# Redesigning a minibinder for dTTP/UTP pyrophosphatase

The target is dTTP/UTP pyrophosphatase from Bacillota.

Target sequence: MQPLILASRSPRRQELLKQVNIPFETMPSDVDESRYPKESSPTQYVETLACAKADHVLQQHPGRIVLGSDTVVVIGDKILGKPRDTEDAREMLKELSGQVHSVLTGVAILSDDRRTVFHGRADVRFYQLTDEDIQHYIDSGEPFDKAGAYGIQGLGAMLVEEIKGDYFTIVGMPVAQVVRAWRSFSQ

Starting binder: QRLMSYEESTYEYYKDELEKFLKRTGGGPFPRDDQAQYNYLLNEFEKAKAEYEEYQRRERRRRGEEHQ

Predicted complex (target, then binder):
């Protein structure tokens, strides 16, 4: 059986696939995310981007099965992506401080004749963070390649007071749902 | 584009992130927060590079053994 192609170089997503013993190869996707509107439905947004990323790679590797994915952090009516720079990361952490936000991860698993698209969701409550807490986390360097300027693994574990929903969605994908969908494709 | 193993992909990811960071910042010296990001990226890049080089050595041995 040919391995799954992960349309991402995300270290966190690769680690999750390894954890559940799904064999894979990777290829980055060149999708221009700015062409996709961040309107009304964050779930539709992440699923649409996941599909676009998987489609882009499938076009280059017909006959294969491709997984695309996208993660956003939602607070109020805002979608937070990866911070542009340090000050953006600081402002994101200040906004998340003492609040509940949602993490949404879309997944698309596509082949030439089949598509499965879904998302995972978790609601995350942060402790109220002091400026010192925020600076300590920024000093780790961890914020800068992660949606919402944090990751729940590493040092970012200290920020989180409570989770409701799927922990692995916060890490990088709803990996149990991925396993179940993958089994369906490999039949 | 070509398919990559986990080891190559992780190496390329951190190499690209470090290059983007250096282009954005002009290469140093860095203020405190940029220094933190640089140190993190450099550390992850060096770990990924070492793991990829070990993977390449194992793959060369495996191919040699299959042809012997």
């Amino acid at each position: 059986m040919q391995p799954l192609i992960l349309a991402s170089r995300s270290p966190r997503r690769q680690e999750l696939l390894k954890q559940v013993n799904i064999p894979f190869e990777t290829m980055p996707s060149d999708v221009d995310e700015s062409r996709y509107p961040k309107e009304s439905s964050p779930t539709q947004y992440v699923e649409t981007l996941a599909c676009a990323k998987a489609d882009h790679v499938l076009q280059q590797h017909p006959g294969r099965i491709v997984l695309g994915s996208d993660t956003v952090v939602v607070i109020g009516d805002k979608i937070l992506g990866k911070p542009r720079d340090t000050e953006d990361a600081r402002e994101m952490l200040k906004e998340l401080s003492g609040q509940v936000h949602s993490v949404l991860t879309g997944v698309a698993i596509l082949s030439d004749d089949r598509r499965t698209v879904f998302h995972g969701r978790a609601d995350v409550r942060f402790y109220q963070l002091t400026d010192e807490d925020i600076q300590h986390y920024i000093d780790s360097g961890e914020p800068f390649d992660k949606a919402g300027a944090y990751g729940i693994q590493g040092l970012g574990a200290m920020l989180v007071e409570e989770i409701k929903g799927d922990y692995f969605t916060i890490v990088g994908m709803p990996v149990a749902q991925v396993v179940r969908a993958w089994r369906s494709f490999s039949q | 584009q070509r398919l990559m193993s986990y080891e190559e992909s992780t190496y390329e990811y951190y190499k690209d992130e470090l290059e983007k960071f250096l282009k954005r910042t002009g290469g140093g010296p860095f203020p405190r927060d940029d220094q933190a990001q640089y140190n993190y990226l450099l550390n992850e890049f060096e770990k990924a590079k070492a793991e990829y080089e070990e993977y390449q050595r194992r793959e060369r041995r495996r191919r040699g053994e299959e042809h012997q």

Every structure and every shift in binding described here is predicted, not measured.

## 1. What happens when binder histidine 67 changes to asparagine?

Predicted binding is essentially unchanged from the starting design, which remains the current lead. The position lies at the far end of helix 2, where neither side chain keeps hold of the target.

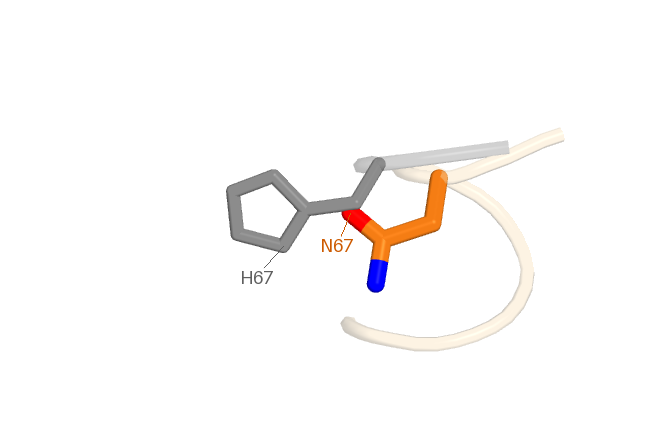
Histidine 67 to asparagine, with the old side chain gray and the new one orange; target residues, blue in close-ups, are too distant to appear. Each close-up shows one of several predicted models, with close polar atoms joined by dashes; the discussion ignores those that don't recur across predictions.

## 2. What about serine 9 to tryptophan in the binder's first helix?

The variant ranks far lower. Ser9 hydrogen-bonds to the target's Gln14 and Thr26 and rests against the latter, whereas the tryptophan version cannot be placed reliably. A snug polar site probably has no room for so large a ring.

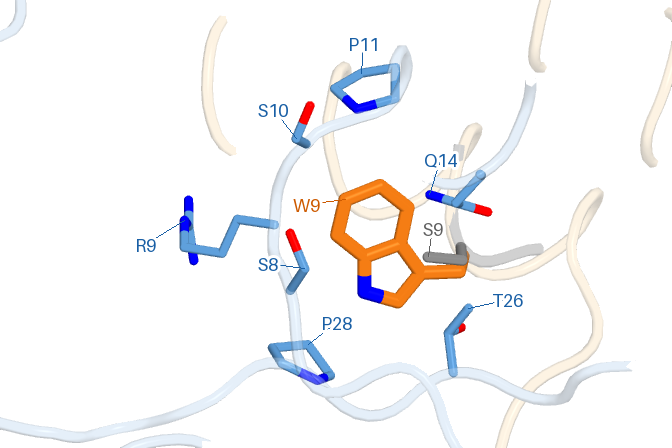
Serine 9 to tryptophan, with target residues including Gln14 and Thr26.

## 3. Does changing binder aspartate 16 to glutamate matter?

The model finds it harmless, with no gain. Both acids form a salt bridge from helix 1 to the target's Arg9, so the pairing seems to tolerate an extra carbon. The current lead keeps Asp16.

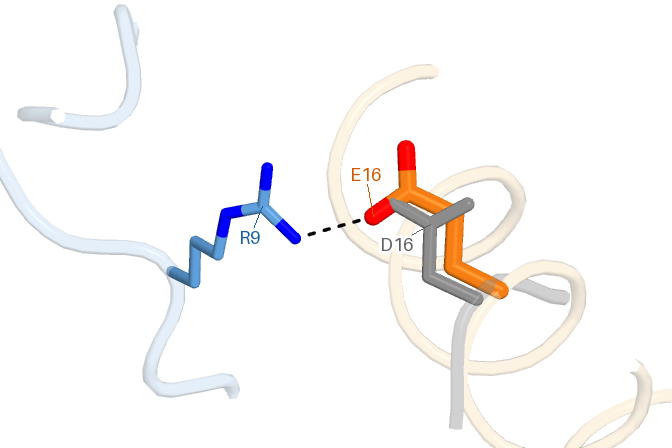
Aspartate 16 to glutamate, beside target Arg9.

## 4. How does the binder fare with alanine 36 to glutamine?

It is expected to be a much weaker binder. Both residues lie against the target's Asp139 from helix 2, so the contacts alone do not explain the drop. Possibly the helix sits too close to the target to house a longer side chain comfortably.

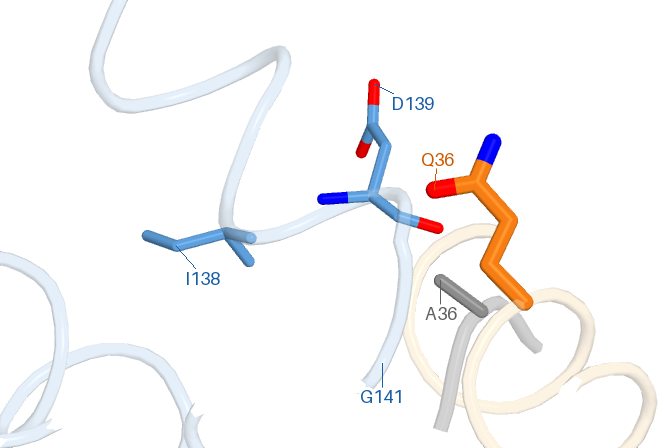
Alanine 36 to glutamine, near target Ile138, Asp139 and Gly141.

## 5. What does leucine 3 to tryptophan do in the binder's opening loop?

Predicted binding is sharply reduced. Leu3 nestles among the target's Ile5, Glu25 and His61, while with tryptophan the model finds no convincing arrangement. Both side chains are hydrophobic, which suggests that the trouble is size or shape.

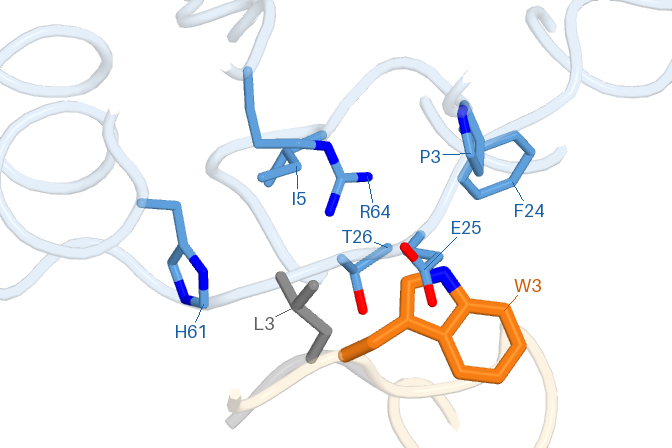
Leucine 3 to tryptophan, overlaid on the earlier design's pose near target Ile5, Glu25 and His61.

## 6. What if binder tyrosine 13 changes to tryptophan and tyrosine 40 to leucine?

By the model, this variant is far less likely to bind. Tyr13, on helix 1, leans on the target's Arg9 and Pro11 and hydrogen-bonds to its Asp145. Tyr40, on helix 2, covers the target's Gly141 and Glu142.

With both replaced, the complex is too uncertain to read new contacts from. Each position loses a hydroxyl and changes shape, but neither can be singled out as the cause.

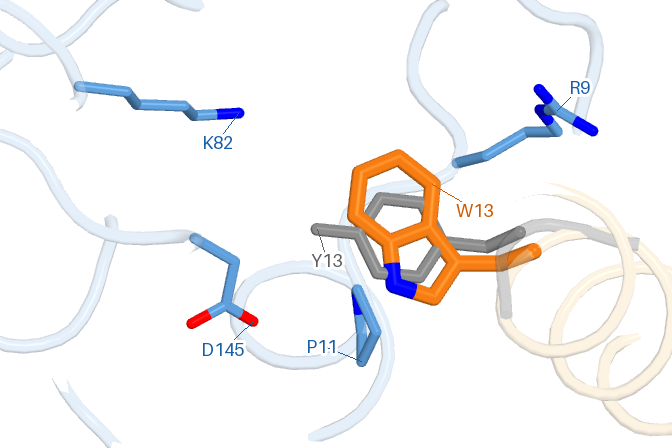
Tyrosine 13 to tryptophan, with target Arg9, Pro11, Lys82 and Asp145.

## 7. What comes of changing binder glutamate 44 to lysine?

The design ranks higher and becomes the current lead. Neither residue has a lasting contact with the target, but Tyr40, one turn away on helix 2, gains a hydrogen bond to the target's Lys146. The effect looks indirect. A positive charge may also suit a helix that faces the target's acidic Asp139 and Glu142.

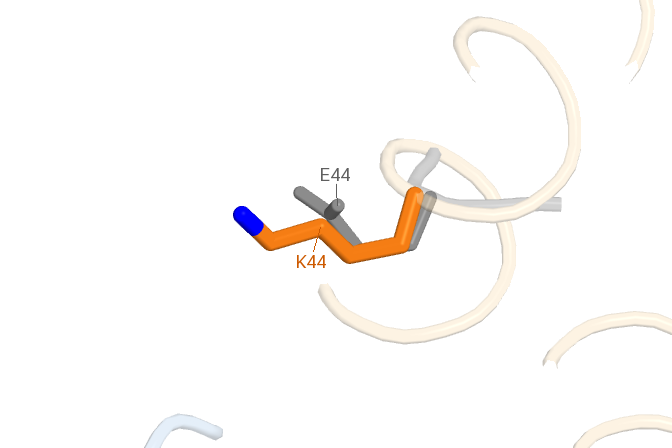
Glutamate 44 to lysine, with no target residue close enough to draw.

## 8. How does binder glutamate 46 to aspartate compare?

It ranks about level with the current lead, so Glu46 stays. The change shortens a helix 2 side chain while preserving its charge, and neither version engages the target steadily.

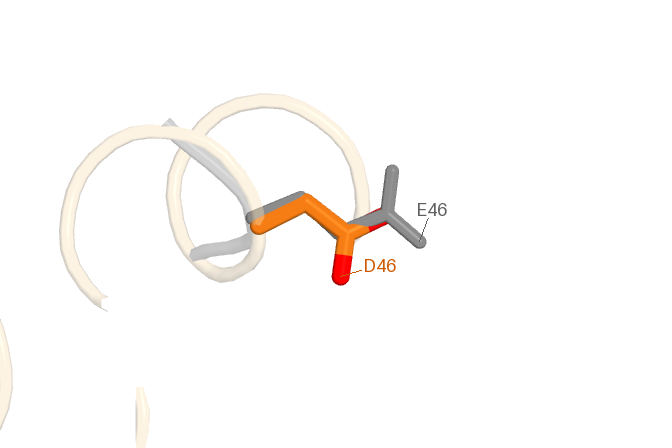
Glutamate 46 to aspartate, with the target out of drawing range.

## 9. And glutamate 66 to serine, near the binder's end?

Predicted binding hardly moves, and the change is not kept. Like position 44, this helix 2 site loses a negative charge and has no regular target partner before or after. Removing an acid just anywhere is apparently not enough.

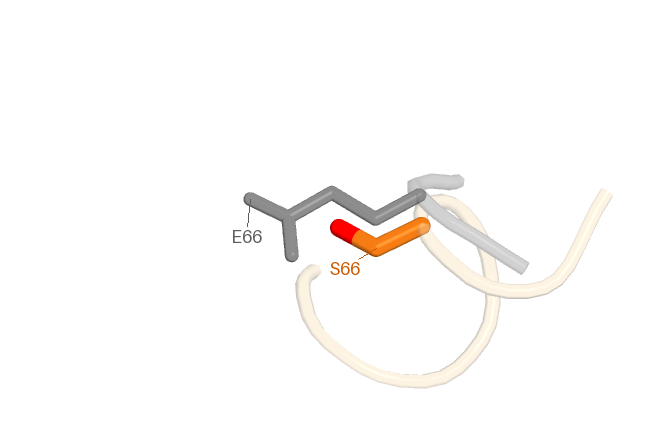
Glutamate 66 to serine, with no target residue near enough to show.

## 10. What follows from changing binder methionine 4 to serine?

The change is predicted to be harmless, though the current lead retains Met4. Either residue joins the opening loop to the target's Thr26 through a hydrogen bond between backbones. That bond uses no side-chain atoms, which probably explains the tolerance.

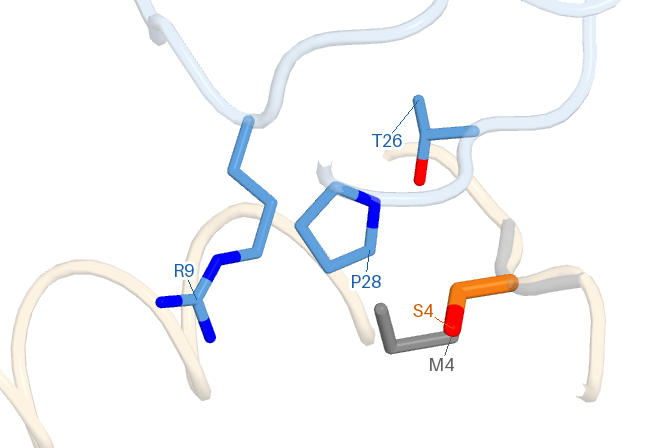
Methionine 4 to serine, with target Arg9, Thr26 and Pro28.

## 11. Where does binder aspartate 33 to tryptophan rank?

It ranks far below the current lead. From helix 2, Asp33 makes a salt bridge with the target's Arg90, hydrogen-bonds to its Gln135 and touches its Thr86 and Ile138. Tryptophan keeps only the Thr86 contact, and binder Arg32 also loses touch with Gln135.

The change does remove a close approach of like charges with the target's Asp139, but the lost polar bonds appear to matter much more.

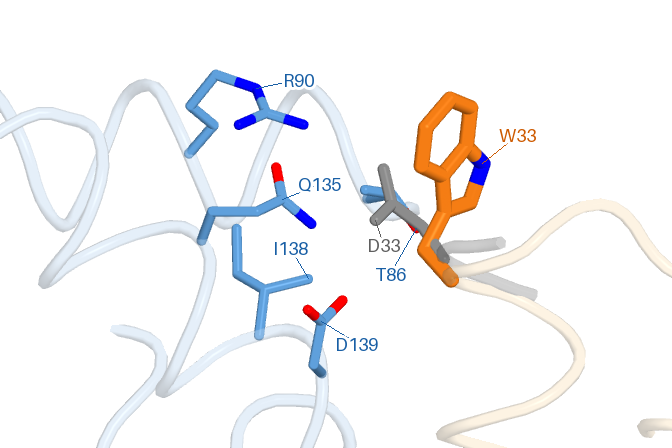
Aspartate 33 to tryptophan, among target Thr86, Arg90, Gln135, Ile138 and Asp139.

## 12. What do binder lysine 20 to alanine and alanine 36 to glycine do together?

Predicted binding improves, and both changes join Lys44 in the current lead. Position 20, on helix 1, has no stable target contact in either form. Where Ala36 pressed on the target's Asp139, glycine only grazes Asp139, Ser140 and Gly141, while binder Arg32 now settles against Asp139.

A preference for little bulk at position 36 would fit the glutamine result, but neither change is tested alone, so the credit belongs to the pair.

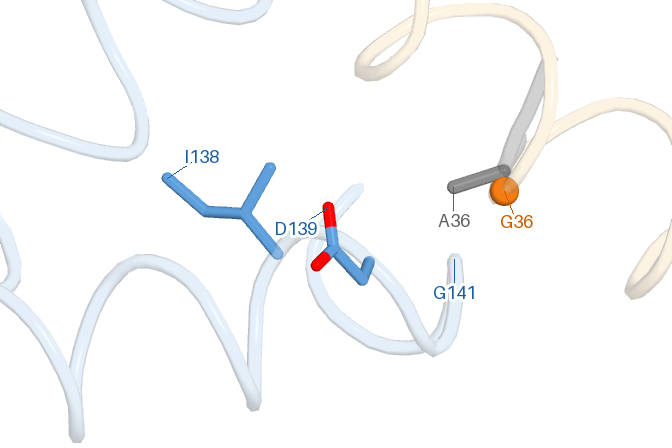
Alanine 36 to glycine, near target Ile138, Asp139 and Gly141.

## 13. Does binder threonine 10 to methionine make a difference?

Yes, the variant is expected to be a stronger binder and takes over as the current lead. Thr10, on helix 1, merely brushes the target's Gln14, whereas methionine rests on its Pro11. A longer, flexible, nonpolar side chain plausibly covers a part of the proline ring that threonine cannot reach.

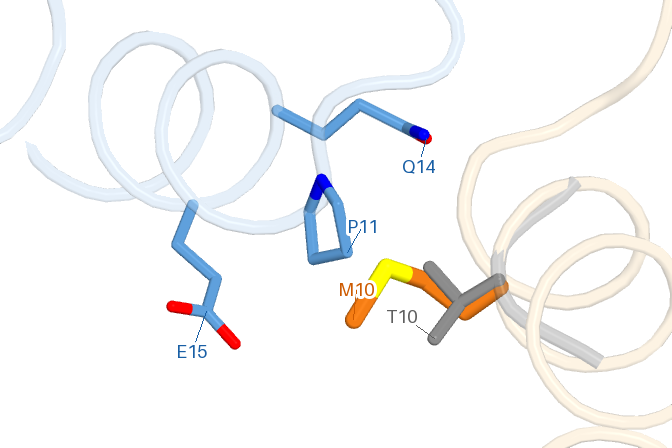
Threonine 10 to methionine, with target Pro11, Gln14 and Glu15.

## 14. What is the effect of binder glutamine 37 to arginine?

By the model, binding is about as likely as before, and Gln37 stays. Both side chains reach from helix 2 to the target's Phe144, suggesting that this contact depends little on charge. Binder Asp33 loses its contact with target Ile138 at no evident cost.

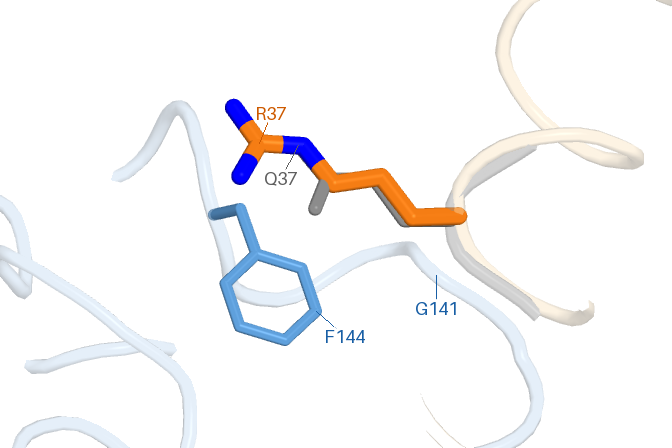
Glutamine 37 to arginine, beside target Gly141 and Phe144.

## 15. How about binder tyrosine 13 to glutamine?

This change is predicted to be harmful and is dropped. Glutamine still meets the target's Arg9 but gives up the Pro11 contact and the hydrogen bond to Asp145. Binder Glu12 also loses a backbone hydrogen bond with Arg9, and binder Glu17 ends up near the similarly charged Asp145. Tyrosine seems to do two jobs here, offering a broad ring for packing and a hydroxyl at the distance needed to bond.

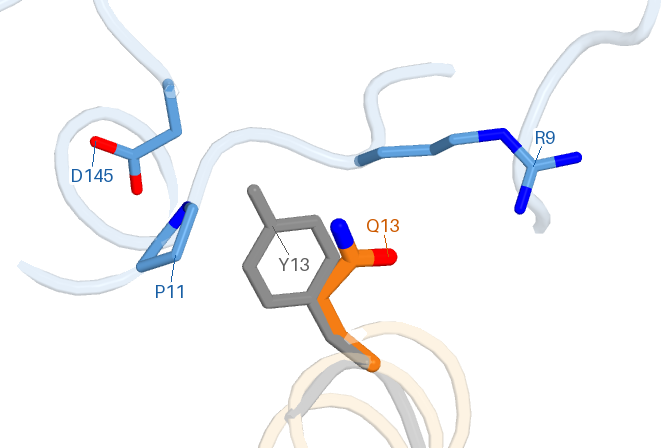
Tyrosine 13 to glutamine, with target Arg9, Pro11 and Asp145.

## 16. What happens when binder proline 31 changes to asparagine?

The ranking holds roughly steady, and so does the current lead. Neither residue makes a persistent target contact from this loop ahead of helix 2, and proline's rigidity appears dispensable.

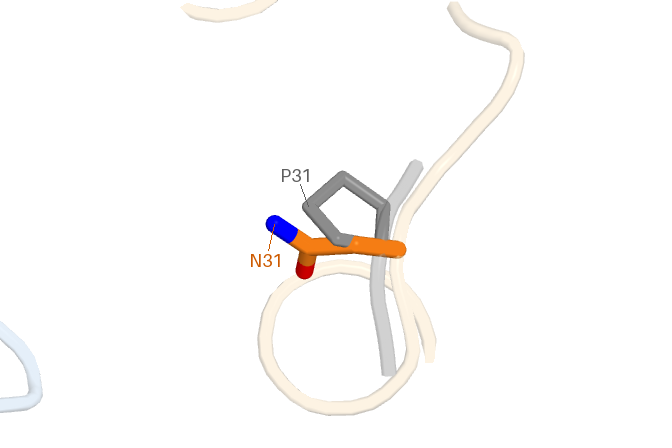
Proline 31 to asparagine, with no target residue within drawing distance.

## 17. What does binder glutamine 1 to tryptophan do?

Predicted binding is about the same, so Gln1 stays. At the tip of the opening loop, glutamine touches the target's Met27. Tryptophan keeps that contact, adds the target's Arg9 and Pro28, and hydrogen-bonds to its Asp30. However, binder Met4 parts from Pro28 and binder Asp33 from target Ile138, so gains and losses may cancel.

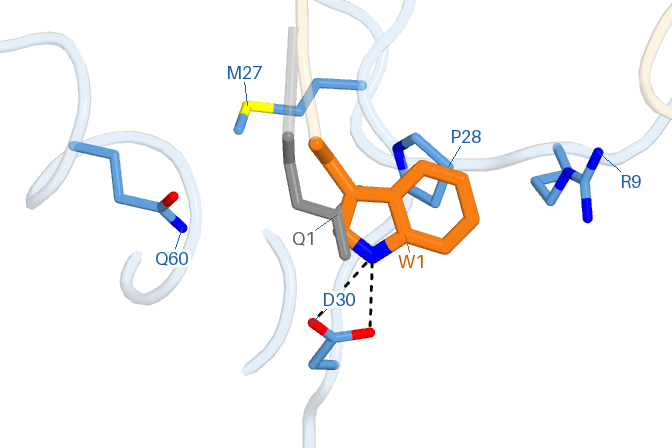
Glutamine 1 to tryptophan, with target Arg9, Met27, Pro28, Asp30 and Gln60.

## The resulting design

The best design carries threonine 10 to methionine, lysine 20 to alanine, alanine 36 to glycine and glutamate 44 to lysine. It ranks far higher than the start, and its interface is predicted with confidence.

Final sequence: QRLMSYEESMYEYYKDELEAFLKRTGGGPFPRDDQGQYNYLLNKFEKAKAEYEEYQRRERRRRGEEHQ

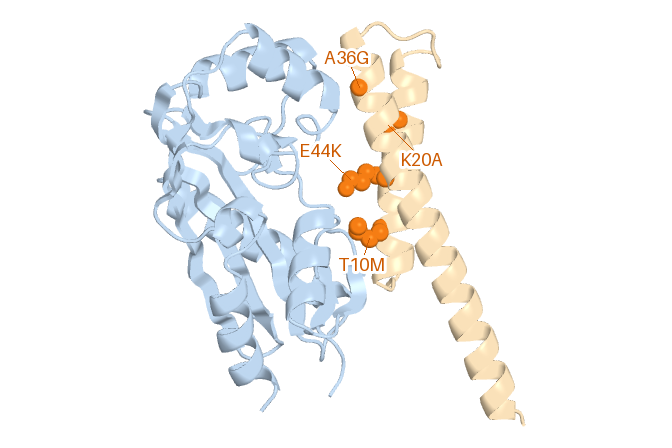
The whole final complex, with the target pale blue, the binder pale orange and the side chains that differ from the start as orange spheres.

## What this target wants from a binder

Along the binder's opening loop and first helix, the predictions favor a medium-sized hydrophobic residue at Leu3, a backbone hydrogen bond at position 4 and a small polar side chain at Ser9. They also favor nonpolar Met10 against target Pro11, the ring and hydroxyl of Tyr13, and either acid at position 16 opposite target Arg9. Binder Tyr6 and Tyr14 add aromatic packing, though neither is varied.

On the second helix, the model favors acidic Asp33 facing the target's Arg90 and Gln135, with binder Arg32 pairing with target Asp139. Glutamine or arginine serves at position 37, and Tyr40 supplies packing and a hydrogen bond to target Lys146. Lysine is preferred to glutamate at 44, and a small residue suits 36, although glycine's advantage is seen only alongside Ala20.

The predictions argue against tryptophan at binder positions 3, 9 and 33, glutamine at 13 or 36, and Trp13 combined with Leu40. More contacts do not guarantee a higher rank, and added bulk looks most promising where it reaches new surface while leaving existing interactions intact.